Q: The target is ribonuclease DdI from Dictyostelium discoideum: SSKPGDFDFYLFVQQWIYSYCDSQTCIQNKEREAFTIHGLWPENSDGSYPSFCSGPSFNVNAIQDLEDQLNFDWPSLTGPNTDFWTHEFSKHGTCSITGPITDIHDYFATGIKLYTEFNITAALESENIYPSDSNTYKPVDITNAITTHFGGKPGIQCSSGQLSTVAVCIDKNSLSIMDCPDLQGWSCSGSVKFPSTA

The starting design is a 75-residue minibinder: MTEKELKEKIRKEIEKLMKIAEFFMDAYPDLGGNPGYHELLKKIFGPENAPDPQKFFRAMVSLHQTLNKILDALE

Where does it sit?

A: Binder helices 1 and 3 lie against target Asp83, Thr86, His87 and Lys91, all helical, and reach target loop residues Phe52, Ser57 and Pro80. Binder helix 2 hydrogen-bonds to target Thr78, backbone to backbone. Structures and binding changes alike are computed here, not measured in the lab.

Q: With the start as the reference, would Arg11→Lys, Asp30→Asn and Asn34→Ile hurt binding?

A: No, they should help, and this mutant becomes the reference. Ile34, on binder helix 2, keeps the backbone bond to target Thr78 and adds packing against target Gly79 and Pro80. That nonpolar fit is a plausible cause, since binder positions 11 and 30 make no lasting contact, but it is not isolated.

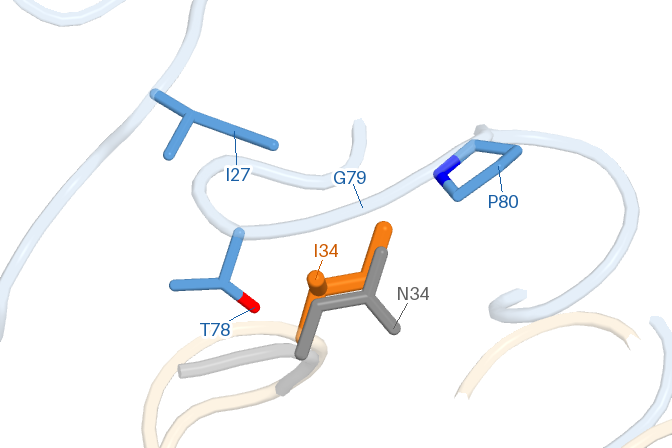
Asn34→Ile beside target Thr78, Gly79 and Pro80, with the old side chain gray, the new one orange and target residues blue. Only one of the repeated predictions is pictured each time, with dashes for its possible hydrogen bonds; a bond that most other predictions lack is treated as absent in the text.

Q: How would you classify Ile10→Leu, Ile34→Asn and Phe57→Trp?

A: Strongly affinity-reducing, by prediction. Binder Asn34 gives up the loop packing and backbone bond, while Leu10 stays off the interface. On helix 3, the larger Trp57 reaches beyond target Asp83 to Thr86 and His87, and binder Asp26 loses its hydrogen bond to that histidine. The losses may outweigh the broader ring contact.

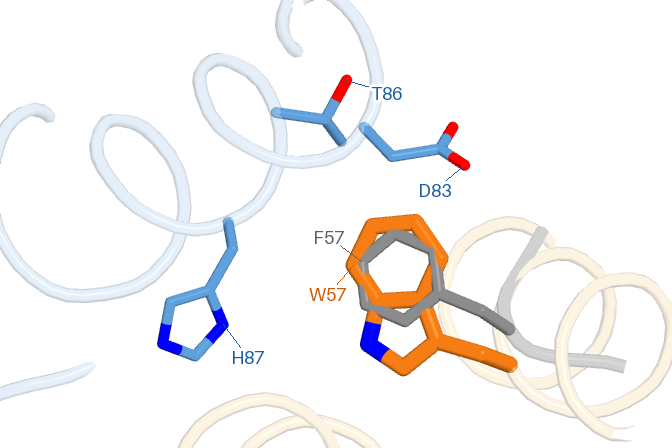
Phe57→Trp beside target Asp83, Thr86 and His87.

Q: Is the Glu22→Val, Ile34→His and Gln54→Met mutant an upgrade or a downgrade?

A: A large predicted downgrade. In the reference, binder Glu22 rests on target Phe52, while binder Ile34 and Gln54 both meet target Pro80. The mutant cannot be placed reliably, so its contacts offer no explanation.

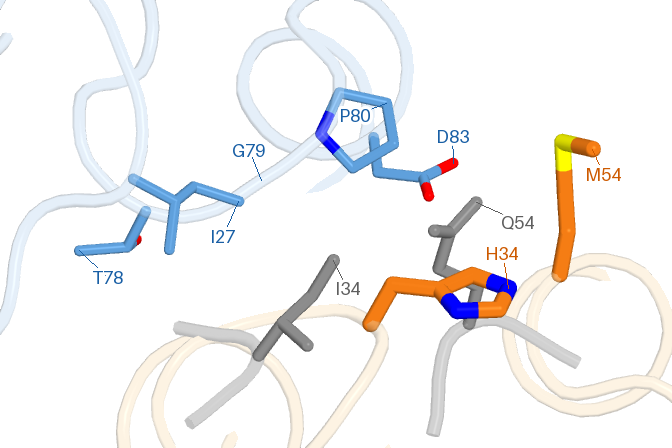
Ile34→His and Gln54→Met with target Thr78, Pro80 and Asp83.

Q: Categorise Glu22→Trp, Gly33→His and Phe57→Ile.

A: Predicted to be sharply affinity-reducing, with no dependable binding geometry. The substitutions alter the binder's partners for target Phe52 and Asp83 and replace a flexible loop glycine. Any of them could be responsible.

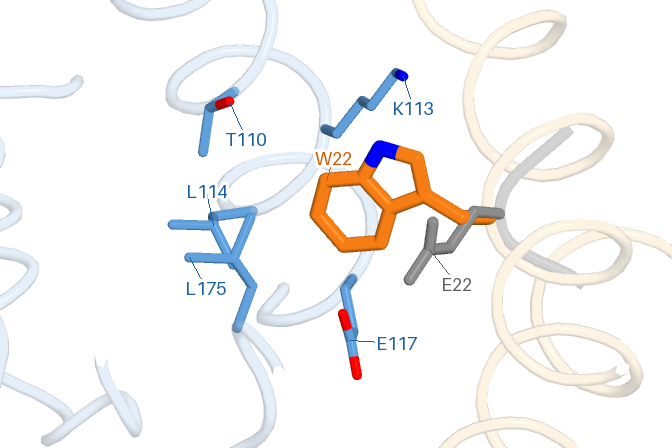
Glu22→Trp, with the old binder overlaid on the new pose, near target Lys113, Leu114 and Glu117.

Q: How do Glu22→Gln, Met25→Leu and Arg58→Thr look for binding?

A: Very poor: predicted binding deteriorates greatly, and the placement is uncertain. Binder Glu22 and Met25 cover target Phe52 in the reference, and binder Arg58 forms a salt bridge with target Asp83. Short, neutral threonine cannot supply that bridge, which may be part of the cost.

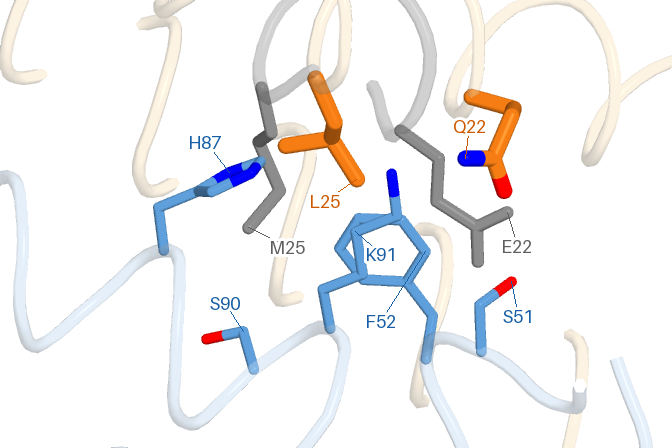
Met25→Leu and Glu22→Gln with target Phe52, His87 and Lys91.

Q: Would Glu22→Trp, Asp26→Met and Phe57→Lys hurt how the binder sticks?

A: Yes, they're predicted to hurt badly, leaving no trustworthy pose. Methionine cannot reproduce binder Asp26's salt bridge to target Lys91 and is a poor hydrogen-bond partner for target His87. Lysine also removes the ring lying on target Asp83, so blame cannot be assigned singly.

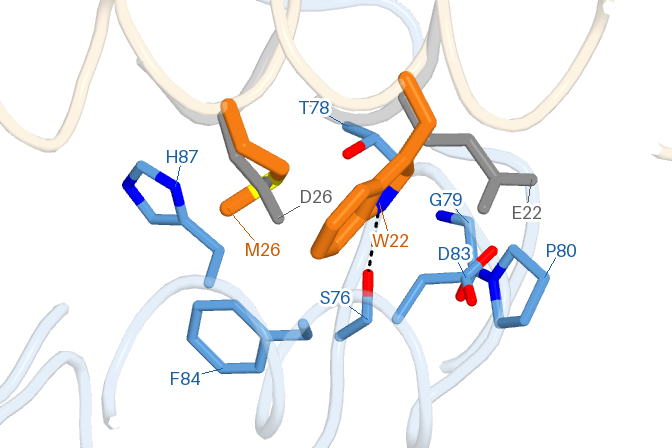
Glu22→Trp and Asp26→Met, with the old binder overlaid on the new pose, near target Pro80, Phe84 and His87.

Q: Classify Ile10→Leu, Arg58→Tyr and Gln65→Lys.

A: Predicted neutral, so the reference stays. On binder helix 3, Tyr58 trades the salt bridge for hydrogen bonds and packing with target Asp83 and Thr86, and binder Lys65 adds a hydrogen bond to target Ser57. Binder Phe57 and Val61 lose packing, perhaps cancelling the gains.

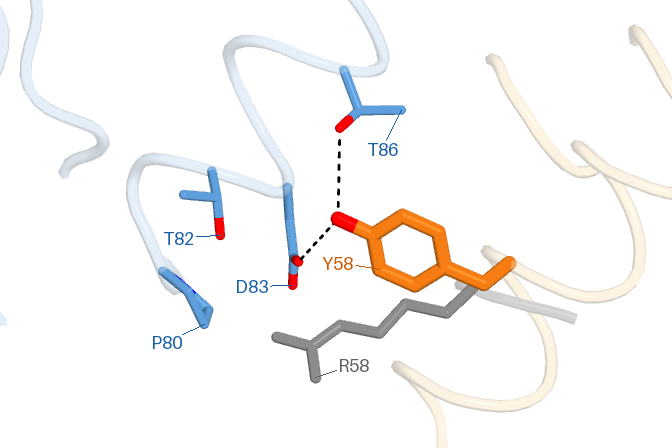
Arg58→Tyr beside target Asp83 and Thr86.

Q: Are Gly33→Ser, Ile44→Leu and Glu48→Leu an upgrade or a downgrade?

A: A steep downgrade is expected, with no clear docking position. Binder Gly33 only grazes target Thr78, and the other two make no stable contact, so contacts don't explain it. The binder's loop may need glycine's backbone freedom.

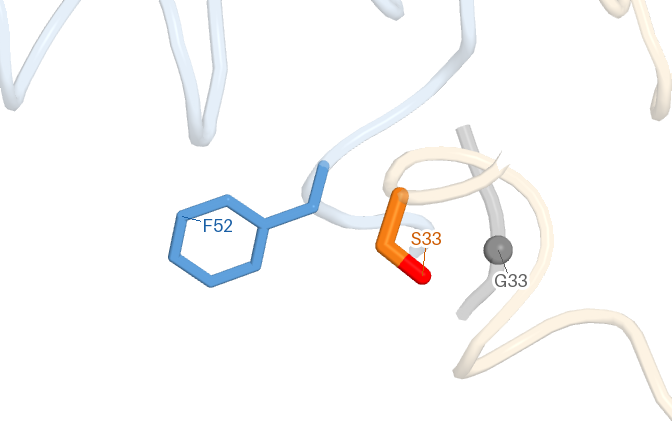
Gly33→Ser, with the old binder overlaid on the new pose, near target Phe52.

Q: Which category fits Pro29→Phe, Gly33→Ser and Asn68→Lys?

A: Affinity-reducing, as modelled. Binder Phe29 spreads over target Asp83, Phe84 and His87, where proline meets only the histidine. Binder Ser33 and Lys68 hydrogen-bond to target Gln24 and Gly55, respectively. However, the binder shifts, losing Met25's packing on target Phe52 and the backbone bond to target Thr78, which may matter more.

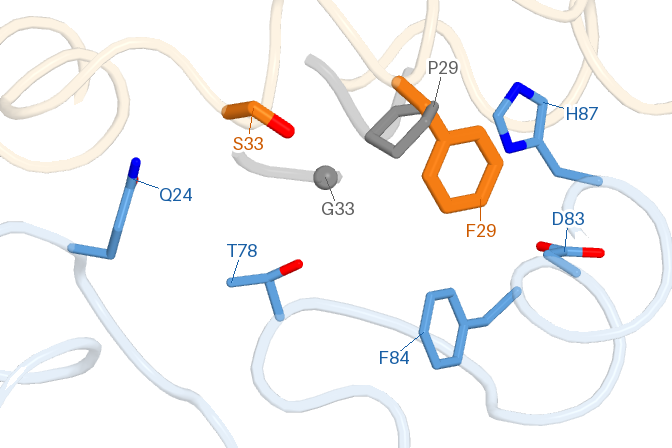
Pro29→Phe and Gly33→Ser with target Gln24, Phe84 and His87.

Q: How do Glu22→Ile, Met25→Leu and Gly32→Ser look?

A: Very poor, with much weaker binding predicted. Both new helix 1 side chains still touch target Phe52, and Ser32 in the binder's loop hydrogen-bonds to target Gln24. But binder Asp26 loses its hydrogen bond to target His87 and its packing on target Lys91, a possible source of the decline.

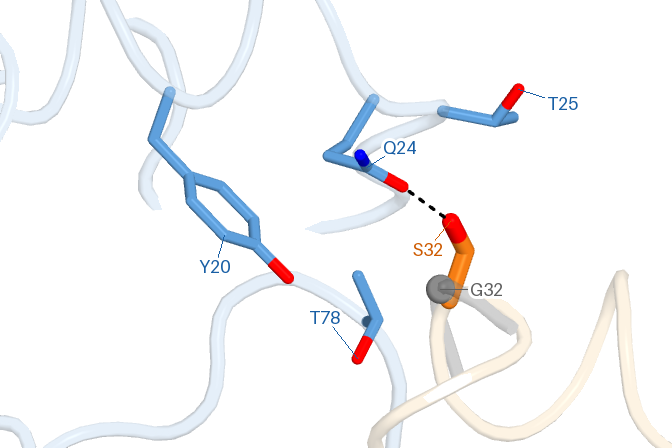
Gly32→Ser beside target Tyr20, Gln24 and Thr78.

Q: Would Pro29→Val, Ile34→Thr and Gln54→Arg hurt binding?

A: No, they should help, and this mutant becomes the reference. Arg54, on binder helix 3, retains the packing on target Pro80 and adds a salt bridge to target Asp83. Binder Val29 reaches target Phe84 as well as His87, while binder Thr34 sheds the loop packing but keeps the backbone bond. Charge pairing and a compact nonpolar contact may both contribute.

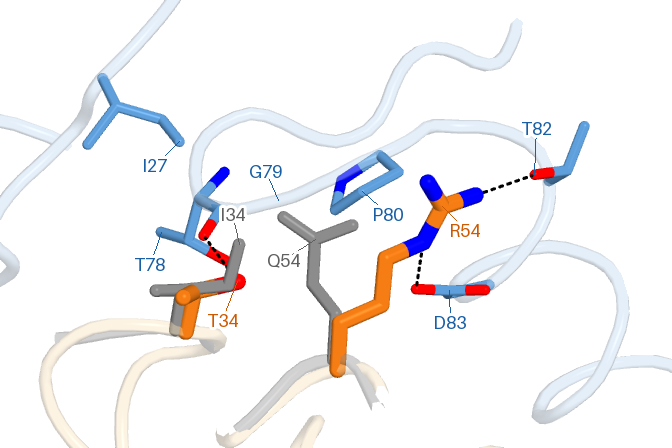
Ile34→Thr and Gln54→Arg with target Thr78, Pro80 and Asp83.

Q: Classify Val29→Leu, Arg54→Lys and Arg58→His.

A: Affinity-reducing, by prediction. Binder Leu29 keeps valine's partners, and binder His58 hydrogen-bonds to target Asp83. Binder Lys54 preserves the salt bridge but leaves target Pro80, and the backbone bond to target Thr78 disappears. Charge alone may be insufficient at binder position 54.

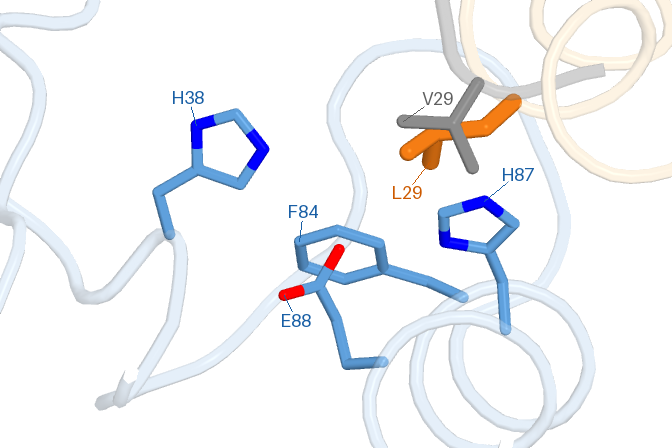
Val29→Leu beside target Phe84 and His87.

Q: Are Gly32→Ser, Arg54→Leu and Gln65→Asn an upgrade or a downgrade?

A: Probably a downgrade in predicted binding. Binder Leu54 lies against target Pro80 and Asp83 but cannot pair with the charge. Binder Ser32 and Asn65 hydrogen-bond to target Thr78 and Ser57, respectively, yet the binder moves and its Thr34 loses the backbone bond.

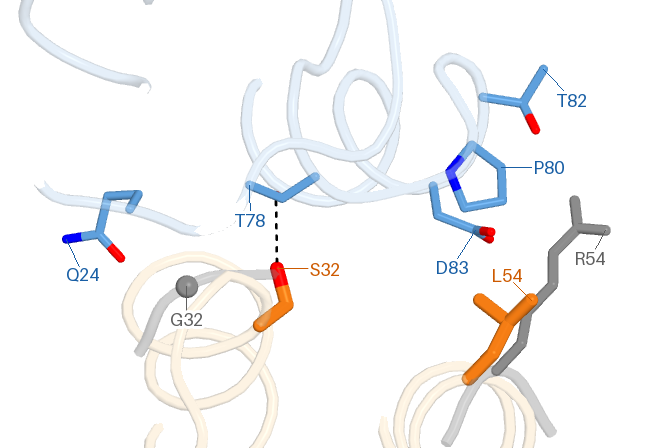
Arg54→Leu and Gly32→Ser with target Thr78, Pro80 and Asp83.

Q: Categorise Val29→Asn, Arg54→Tyr and Phe57→Lys.

A: Strongly affinity-reducing, as computed, with no reliable placement. Polar groups replace nonpolar side chains facing the target helix from Asp83 to His87, and tyrosine cannot form arginine's salt bridge. Both kinds of change plausibly cost something.

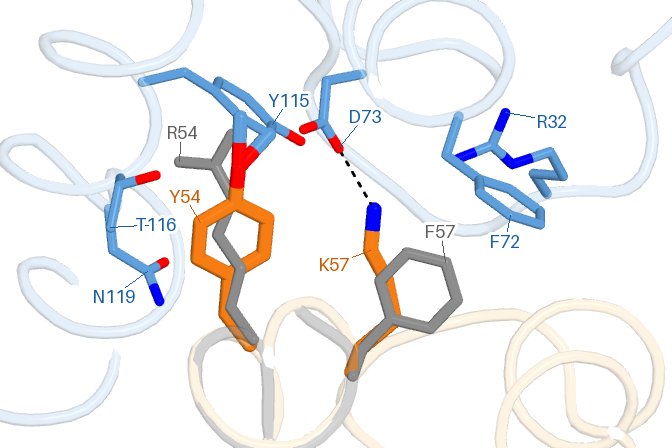
Arg54→Tyr and Phe57→Lys, with the old binder overlaid on the new pose, near target Phe72, Asp73 and Tyr115.

Q: How do Asp26→Met, Tyr28→Met and Val61→Ala look?

A: Very poor: expected binding falls sharply, and the pose is unresolved. The binder loses the carboxylate that pairs with target His87 and Lys91, the tyrosine that hydrogen-bonds to target Asp83, and bulk against target Thr86. Their separate costs are unknown.

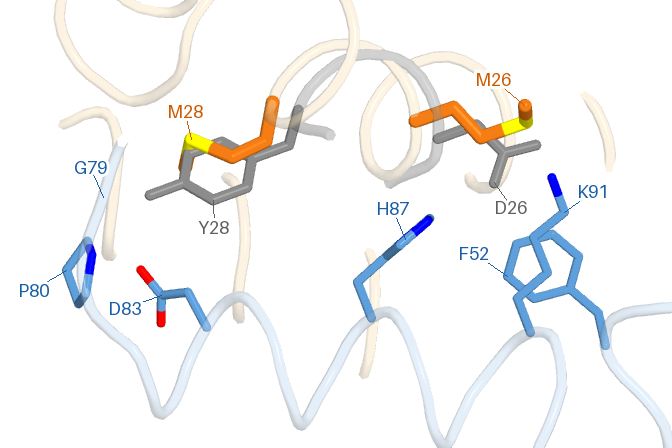
Asp26→Met and Tyr28→Met with target Asp83, His87 and Lys91.

Q: Would Val29→Phe, Gly33→Gln and Asn68→His hurt?

A: Yes, they're predicted to hurt. Each gains contact: binder Phe29 with target Asp83, binder Gln33 with target Tyr20, Gln24 and Thr78, and binder His68 with target Ser54. But the binder shifts, breaking its Arg54 salt bridge and Thr34 backbone bond. As before, a ring at 29 combined with a side chain at 33 may crowd the fit.

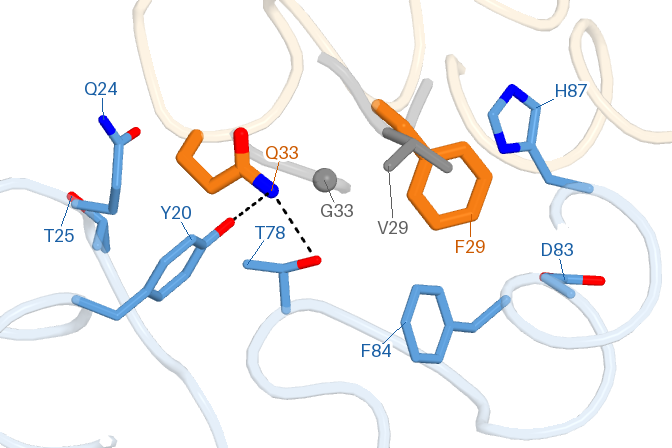
Val29→Phe and Gly33→Gln with target Tyr20, Thr78 and Phe84.

Q: Classify Met25→Ile, Asn30→Asp and Arg58→His.

A: Predicted affinity-enhancing, and this mutant becomes the reference. Binder Ile25 stays on target Phe52, and binder Asp30 remains off the interface. Where binder Arg58 now only brushes target Asp83, histidine hydrogen-bonds to it and rests on target Thr86. Binder Asn68 and Asp72 also engage target Ser54. The compact ring may fit well beside binder Arg54, but His58 also appears in a poorer mutant carrying Lys54, so it cannot take sole credit.

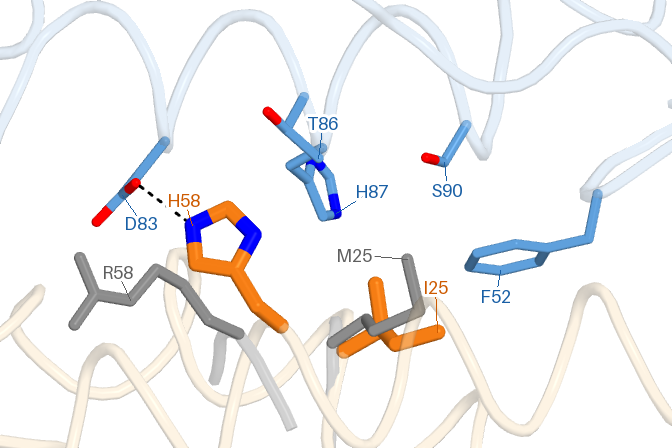
Met25→Ile and Arg58→His with target Phe52, Asp83 and Thr86.

Q: Are Thr34→Val, Ser62→Gly and Gln65→Glu an upgrade or a downgrade?

A: Neither; a predicted sideways move, so the reference stays. Binder Val34 keeps the backbone bond, which needs no side-chain hydroxyl. Binder Glu65 hydrogen-bonds to target Ser57 just as glutamine does, and binder position 62 has no regular partner.

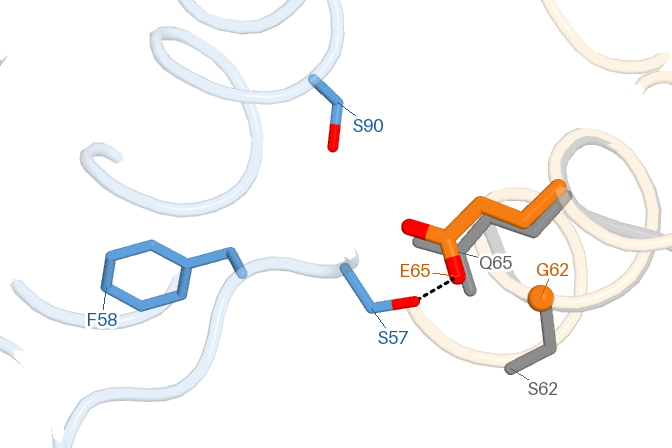
Gln65→Glu and Ser62→Gly with target Ser57, Phe58 and Ser90.

Q: Categorise Pro35→Lys, His38→Tyr and Gln65→Glu.

A: Affinity-neutral, by prediction, and the reference stays. Binder positions 35 and 38, on helix 2, have little or no target contact before or after. Binder Glu65 again preserves the contact with target Ser57.

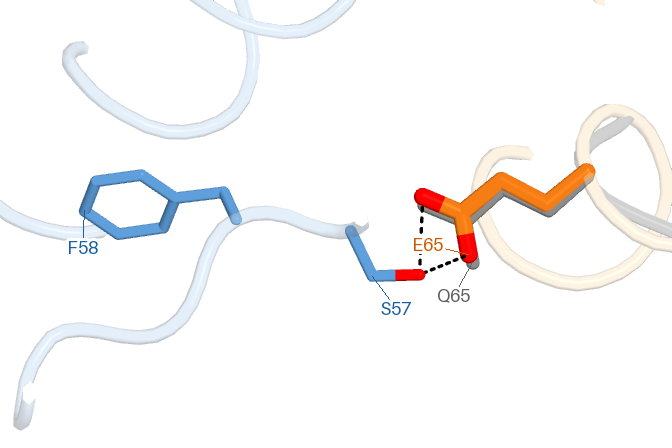
Gln65→Glu beside target Ser57 and Phe58.

Q: Which design comes out best overall?

A: The one carrying Arg11→Lys, Met25→Ile, Pro29→Val, Asn34→Thr, Gln54→Arg and Arg58→His, with position 30 back to its original aspartate. It is predicted to bind far better than the start, with a confidently modelled interface: MTEKELKEKIKKEIEKLMKIAEFFIDAYVDLGGTPGYHELLKKIFGPENAPDPRKFFHAMVSLHQTLNKILDALE

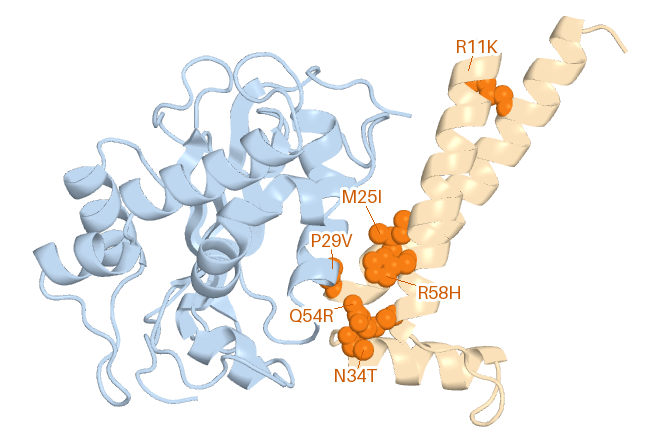
The whole final complex, with the target pale blue, the binder pale orange and side chains that differ from the start as orange spheres.

Q: What does this target want from a binder?

A: The substitutions come in groups, so individual preferences are inferred. On binder helix 1, the predictions favor Glu22 and a nonpolar Ile25 against target Phe52, an acidic Asp26 for target His87 and Lys91, and a compact Val29 beside that histidine.

Around target Asp83 and Thr86, they favor packing combined with polar pairing: binder Tyr28 and His58 offer hydrogen bonds, Arg54 a salt bridge, and Phe57 and Val61 nonpolar surface. At binder position 34, isoleucine, threonine and valine, all beta-branched, support the backbone bond to target Thr78. Binder position 65 appears to accept several long polar side chains facing target Ser57.

Every mutant replacing binder Glu22, Asp26, Gly33 or Phe57 is predicted to bind worse, and replacing Gly32 or putting phenylalanine at 29 also looks risky. The predictions favor added contacts when the existing pose and its polar anchors stay intact.